Researcher: The surface this nanobody covers on BolA, a bacterial DNA-binding transcriptional regulator, runs from a helix through a loop to a strand.

The target sequence is: MMNDVQAELEARLIAALSPTELSVMDESHLHAGHVGARGGARHFAVRIVSLKFNGLTRMAQHRLVYAAMADLMPHPIHALRIESIATLV

The starting binder is: QLQLVESGGGLVQPGGSLRLSCEASGFSDDFNVEYWYRQAPGKQRELVAFIIDDGSTKYADSVKGRFTISRDNAKNTVYLQMNSLRPEDTAIYYCAKLYLEGDELSSYWGKGTPVTVSS

Modelled complex:
């Protein structure tokens, strides 16, 4: 299974945040020239749209994202780029 | 420059105690999530404990009741109090901390502090 970590991250975010839109992209290959990347360090970009973000600051939105997957960092996920978007009502 | 410096490791007899410290510098965000991991010779690095920004903690089953993670925000320091130490606790102990800069949440590791529990 080439991307068990990605599937787990997606499942966590769906379960916790009930997103109307979710995009998870494995960006680990963008760092392939670094020693850490050769050691299996994973980098993901997440775009996530959820009603649960409505009324929250960007920091609070990011906290909800990390709360869903906190035990996946710092390993196997080294870095997570987060685009969190509140939904229209 | 972001830096994590562990201290407090050493040699201790079974049943003894140690207190590890991890001092963070250069972390300018309000995103306080810190971890202790350990790696014994020939084994994979494993989670020992973590503490998140609301003060909630989680522990590996093998250390529950014996280890306590705590944070002193004024000193930018996280601690691991290790009591009732056993030979199987022998490992290099690593501090890790998350850092939120813009939209990117990334992790940083210290260099580790060795702990040996031996009779």
């Amino acid at each position: 299974m080439m991307n068990d970590v990605q599937a787990e991250l997606e499942a966590r975010l769906i379960a916790a945040l009930s997103p109307t839109e979710l995009s998870v992209m494995d960006e680990s290959h963008l760092h392939a020239g670094h020693v850490g990347a050769r050691g299996g360090a994973r980098h993901f970009a997440v775009r996530i749209v959820s009603l649960k973000f409505n009324g929250l600051t960007r920091m609070a939105q990011h906290r909800l994202v990390y709360a869903a997957m906190a035990d996946l960092m710092p390993h196997p996920i080294h870095a997570l780029r987060i685009e969190s978007i509140a939904t229209l009502v | 420059q972001l830096q994590l410096v562990e201290s407090g490791g050493g040699l201790v007899q079974p049943g003894g105690s140690l207190r590890l410290s991890c001092e963070a510098s250069g972390f300018s965000d309000d995103f306080n999530v810190e971890y202790w991991y350990r790696q014994a010779p020939g084994k994979q690095r494993e989670l020992v404990a973590f503490i998140i920004d609301d003060g909630s903690t989680k522990y590996a089953d093998s250390v529950k009741g014996r280890f306590t993670i705590s944070r002193d925000n004024a000193k930018n320091t996280v601690y691991l109090q290790m009591n009732s130490l056993r030979p199987e606790d022998t490992a290099i102990y690593y501090c890790a901390k998350l850092y939120l800069e813009g939209d990117e949440l990334s992790s940083y590791w210290g260099k580790g502090t060795p702990v040996t529990v031996s009779s």

How should I read the comparisons?

Modeller: Structures and outcomes alike are computed, not measured, with each replacement's effect inferred from a predicted interface. Numbering is sequential along each chain, without an antibody scheme. Each round builds on the baseline, the best design so far.

Researcher: What does L100Y do in the binder's CDR3?

Modeller: Predicted affinity decreases. Tyrosine still lies against target M59 and H62, but binder D103 loses its salt bridge to target R58, and binder D30 its backbone hydrogen bond to target R63. Those losses may outweigh gains elsewhere.

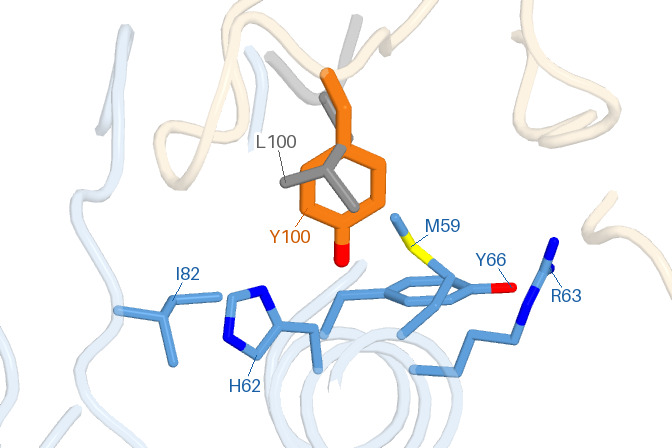
L100Y beside target M59 and H62, with the old side chain gray, the new orange and target residues blue. Only one of the repeated predictions is pictured each time, with dashes for its possible hydrogen bonds; the text counts only contacts that most of the models share.

Researcher: And V33Y/S107P, in CDR1 and CDR3?

Modeller: The pair is predicted to bind worse. Y33 reaches target A70 as well as Y66, but P107 gives up serine's hydrogen bonds to target H78. Proline has neither a hydroxyl nor a backbone NH, which plausibly contributes.

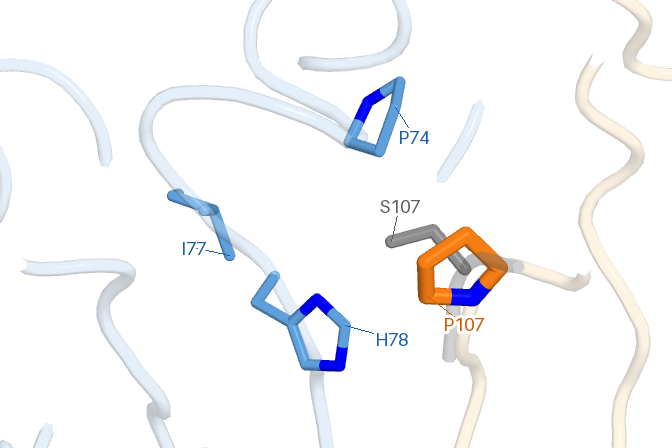
S107P near target P74 and H78.

Researcher: What about L100Y/S106T?

Modeller: Predicted affinity increases, making this the baseline. Y100 now hydrogen-bonds to target H62, and position 106 shifts from target A79 to H78. Since L100Y alone fares worse, threonine makes the difference in this background, perhaps because its branched side chain favors an extended backbone beside the target's strand.

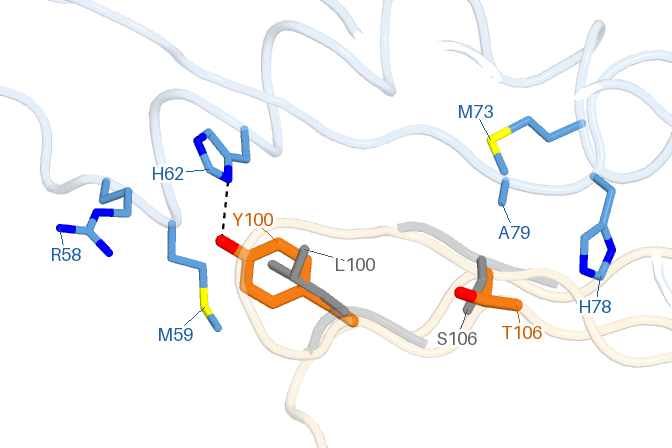
L100Y/S106T with target M59, H62, H78 and A79.

Researcher: How does Y100L/S107F compare?

Modeller: It is expected to reduce affinity sharply. No reliable binding arrangement emerges, so new contacts are unknown. Phenylalanine cannot reproduce serine's side-chain hydrogen bonding to target H78 and may crowd that loop.

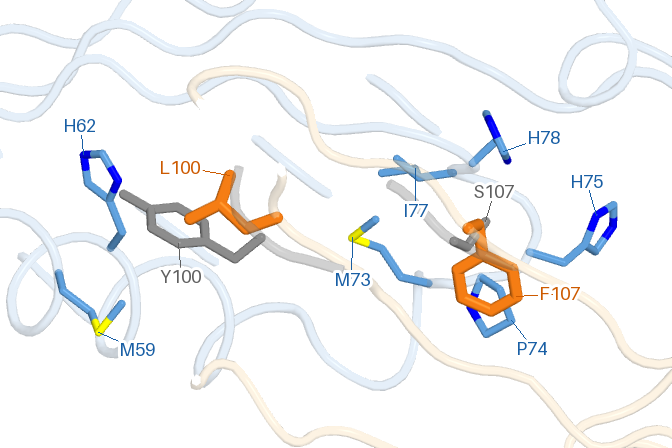
Y100L/S107F laid onto the earlier pose, near target H62, P74 and H78.

Researcher: And Y35M/L105Y?

Modeller: This variant is predicted to bind far more weakly, and its placement is also uncertain. In the baseline, Y35 hydrogen-bonds to the target backbone at A70 and M73, while L105 nestles against target Y66 and M73. Losing the hydroxyl or enlarging the leucine could each be responsible.

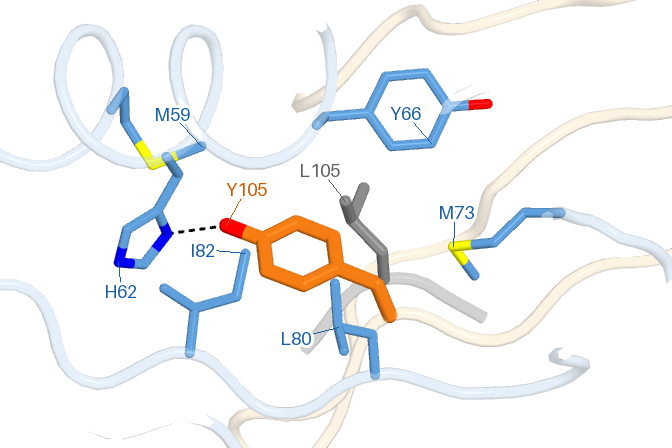
L105Y near target Y66, M73 and L80.

Researcher: What happens with Y100L/E104V?

Modeller: Predicted affinity is essentially unchanged, so the baseline stays. L100 touches target M59 but lets go of H62, while V104 lies against target R81 as glutamate does. A loss and a gain might cancel.

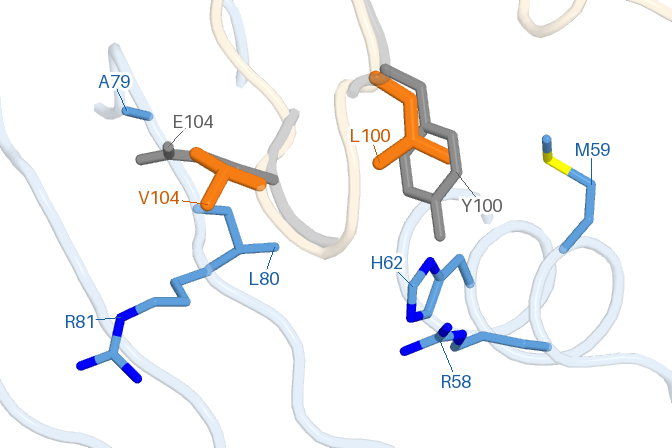
Y100L/E104V with target M59, H62 and R81.

Researcher: And E104I alone?

Modeller: It is predicted to bind more tightly and joins the baseline. Both side chains touch target R81, so contacts alone don't explain it. Isoleucine may better suit arginine's hydrocarbon stem, or steady the backbone between binder D103 and L105, which pair with target I82 and L80.

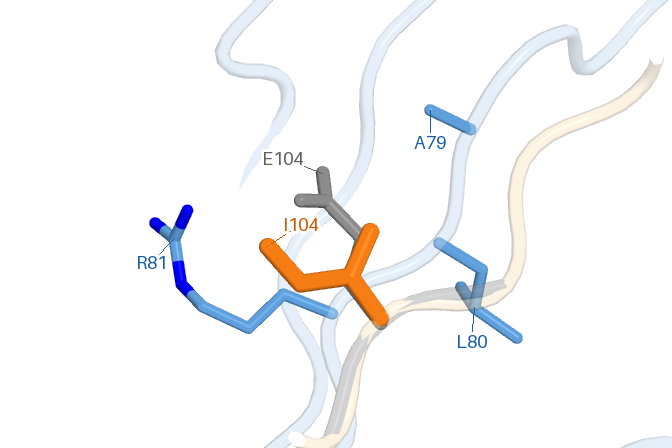
E104I beside target R81.

Researcher: What comes of Y100L/L105F?

Modeller: Predicted affinity decreases steeply. L100 loses target H62, while F105 keeps leucine's partners and adds target H62 and I82. Binder F31, F50 and D53 each lose some packing, suggesting that the larger ring unsettles the fit, though its effect isn't isolated.

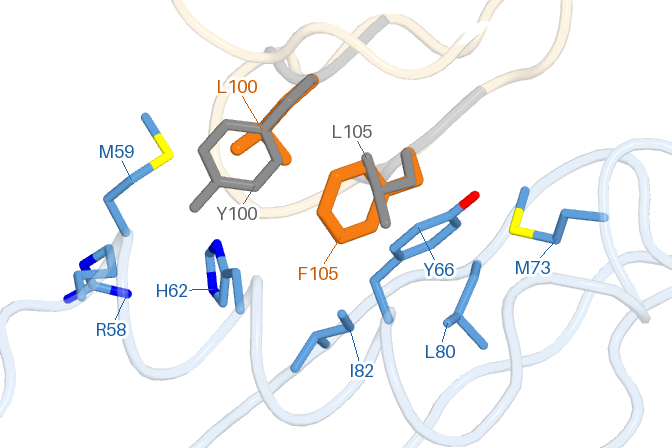
Y100L/L105F among target H62, Y66, M73 and I82.

Researcher: How does S107M fare?

Modeller: It is predicted to bind much worse. Methionine touches target M73 and P74 but forfeits all of serine's hydrogen bonds to target H78, and binder Y35 loses its hold on the same loop. As a lone replacement, it suggests this site needs a small, polar side chain.

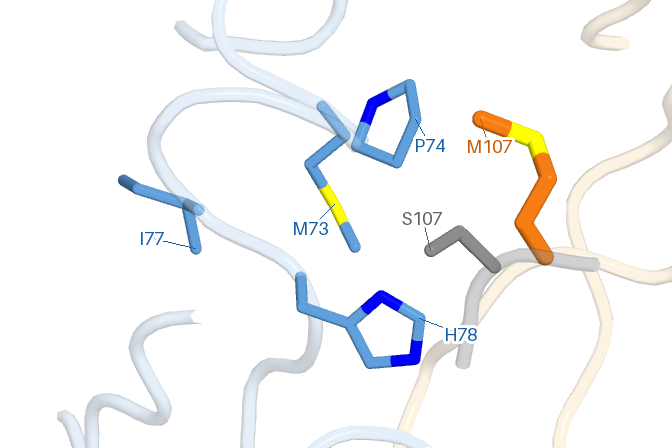
S107M near target M73, P74 and H78.

Researcher: What about A96I/T106V, both in CDR3?

Modeller: A large decrease in affinity is predicted. Position 96 still meets target P74 and position 106 target H78, while binder D103 slips off target H62. That explains little; added bulk at 96 or the missing hydroxyl at 106 might matter.

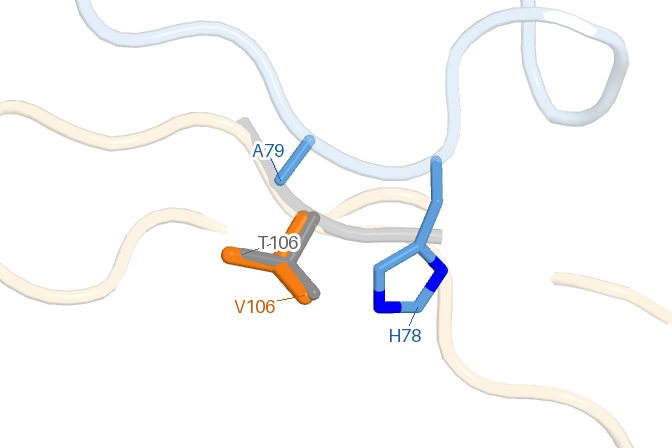
T106V beside target H78 and A79.

Researcher: And F31K/F50Y, in CDR1 and CDR2?

Modeller: Together they are expected to reduce affinity. F31 spreads across target M59, H62, R63 and Y66, whereas lysine finds no lasting partner. Binder D103 also loses its backbone pairing with target I82. Y50 retains target A70 and D71, so the lost ring seems the likelier cause.

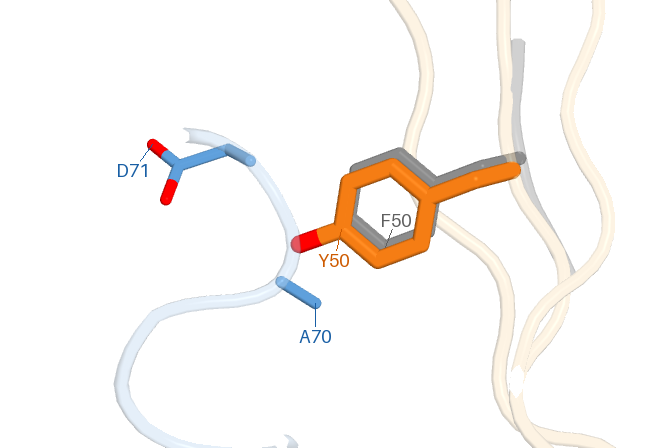
F50Y beside target A70 and D71.

Researcher: What does the round with V33G/G102N show?

Modeller: This pair is predicted to bind better and is carried forward. G33 only grazes target Y66, which valine rests against, and position 102 has no stable target contact before or after. Meanwhile binder Y35 gains packing with target Y66, binder I52 meets target A67, and binder K58 forms a salt bridge with target D71. Removing valine may let its neighbors settle onto the helix, but asparagine could also help by shaping CDR3.

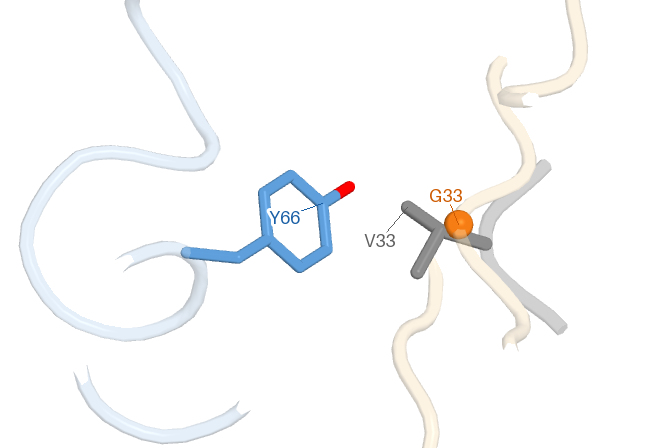
V33G beside target Y66.

Researcher: And D30L/Y35T, both in CDR1?

Modeller: Predicted affinity decreases. L30 preserves aspartate's contacts with target M59 and R63. T35 keeps only target P74, abandoning tyrosine's packing and hydrogen bonds at target Y66, A70 and M73. Threonine's hydroxyl probably cannot reach far enough.

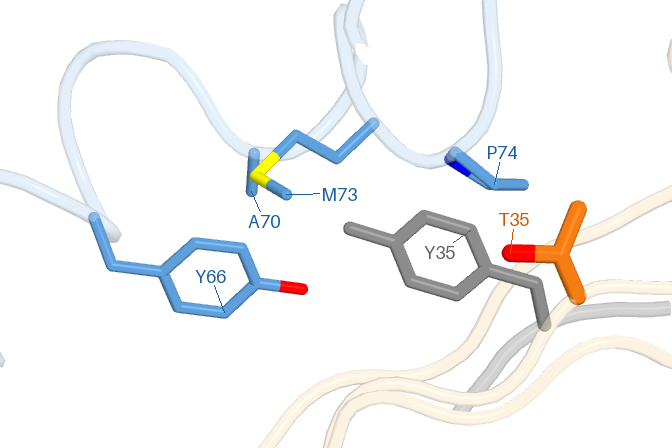
Y35T with target Y66, A70, M73 and P74.

Researcher: How about F31Y/L105I?

Modeller: The variant is predicted to bind much more weakly. I105 retains leucine's contacts, but Y31 leaves target M59 and Y66 and scarcely brushes R63. The added hydroxyl may be unwelcome there, although altered branching at 105 could also cost something.

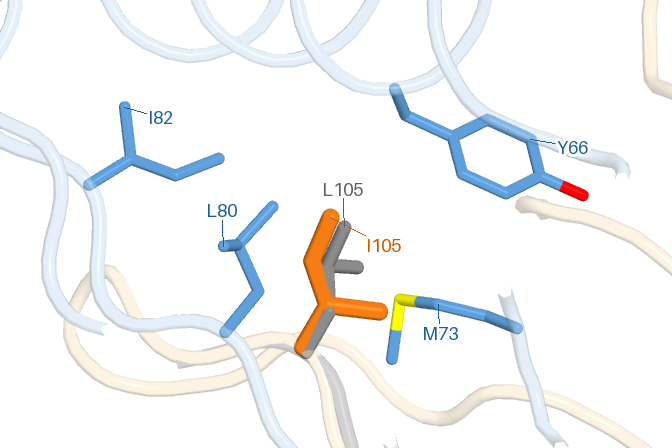
L105I among target Y66, M73, L80 and I82.

Researcher: What of F50L/D53I in CDR2?

Modeller: Predicted affinity holds about level, and the baseline stands. L50 still covers target A70 and D71. I53 touches target R63 without aspartate's salt bridge, but binder D30 forms one instead, possibly compensating.

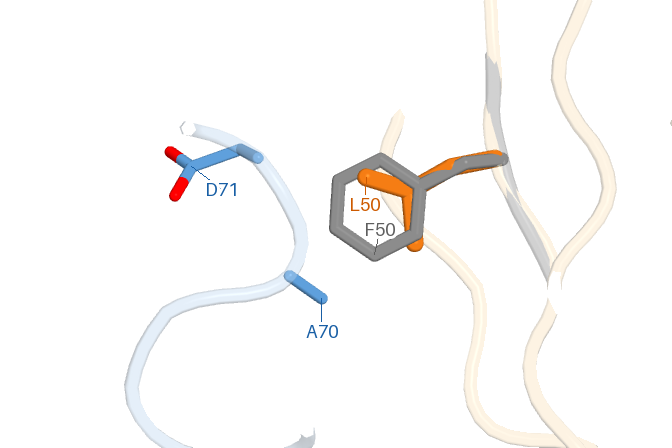
F50L beside target A70 and D71.

Researcher: And Y100L/S107P?

Modeller: These are expected to reduce affinity greatly. The binder shifts, with P107 meeting target Y66 and M73 instead of P74 and H78, and L100 touching target H62 without a hydrogen bond. This fits the idea that serine anchors the binder to the target's loop.

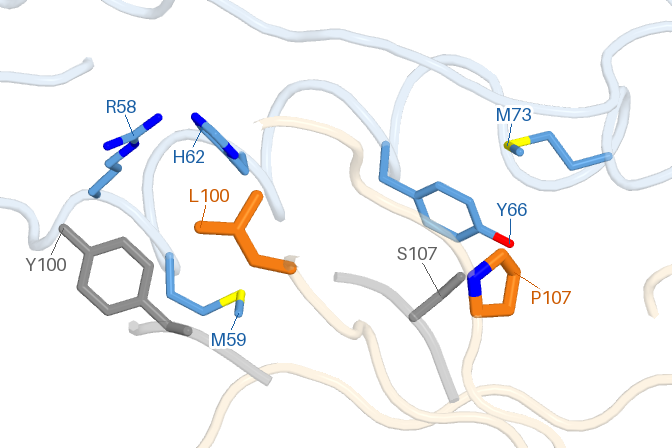
Y100L/S107P, with the old binder laid onto the new pose, near target H62, Y66 and M73.

Researcher: What does Y35R/I52F do?

Modeller: It is predicted to bind far worse. R35 keeps tyrosine's hydrogen bonds but packs only against target P74. F52 trades target Y66 and A67 for A70, and binder K58 loses its salt bridge. Hydrogen bonds alone may not substitute for the ring at 35, though either replacement could be at fault.

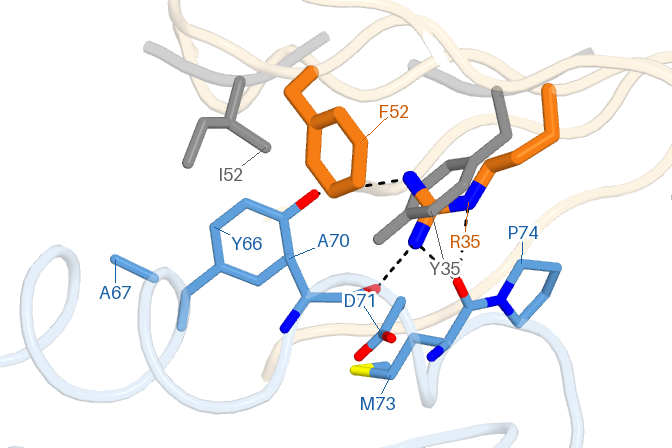
Y35R/I52F with target Y66, A67, A70 and P74.

Researcher: Which design ranks highest overall?

Modeller: The one carrying V33G/L100Y/G102N/E104I/S106T, which has a confidently modelled interface and is predicted to bind far better than the start.

Its sequence is: QLQLVESGGGLVQPGGSLRLSCEASGFSDDFNGEYWYRQAPGKQRELVAFIIDDGSTKYADSVKGRFTISRDNAKNTVYLQMNSLRPEDTAIYYCAKLYYENDILTSYWGKGTPVTVSS

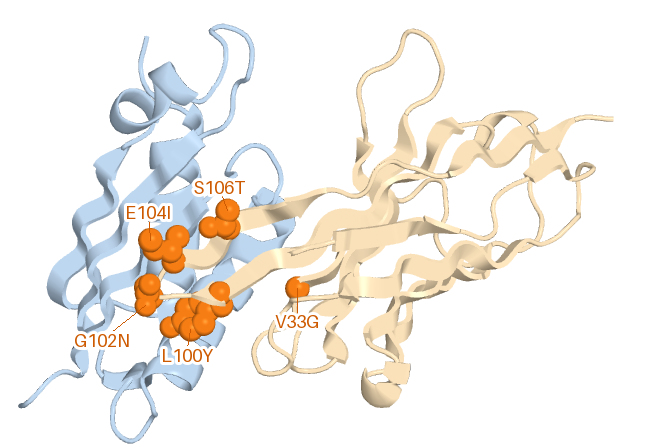
The final complex, with the target pale blue, the binder pale orange and side chains that differ from the start as orange spheres.

Researcher: So what does this target want from a binder?

Modeller: Along the target's strand and loop, the predictions favor backbone pairing through binder D103, L105 and S107, with hydrophobic isoleucine at 104, threonine at 106, and a small serine at 107 hydrogen-bonding to target H78. Over the helix, they favor binder F31 as a nonpolar ring and Y35 for both packing and hydrogen bonds, along with glycine at 33 accompanied by asparagine at 102. Binder positions 50, 53 and 100 appear more forgiving, depending on their context.

They argue against bulk or proline at 107 and, on evidence from paired replacements only, against aromatics at 105, replacing F31 or Y35, and combining a larger residue at 96 with valine at 106.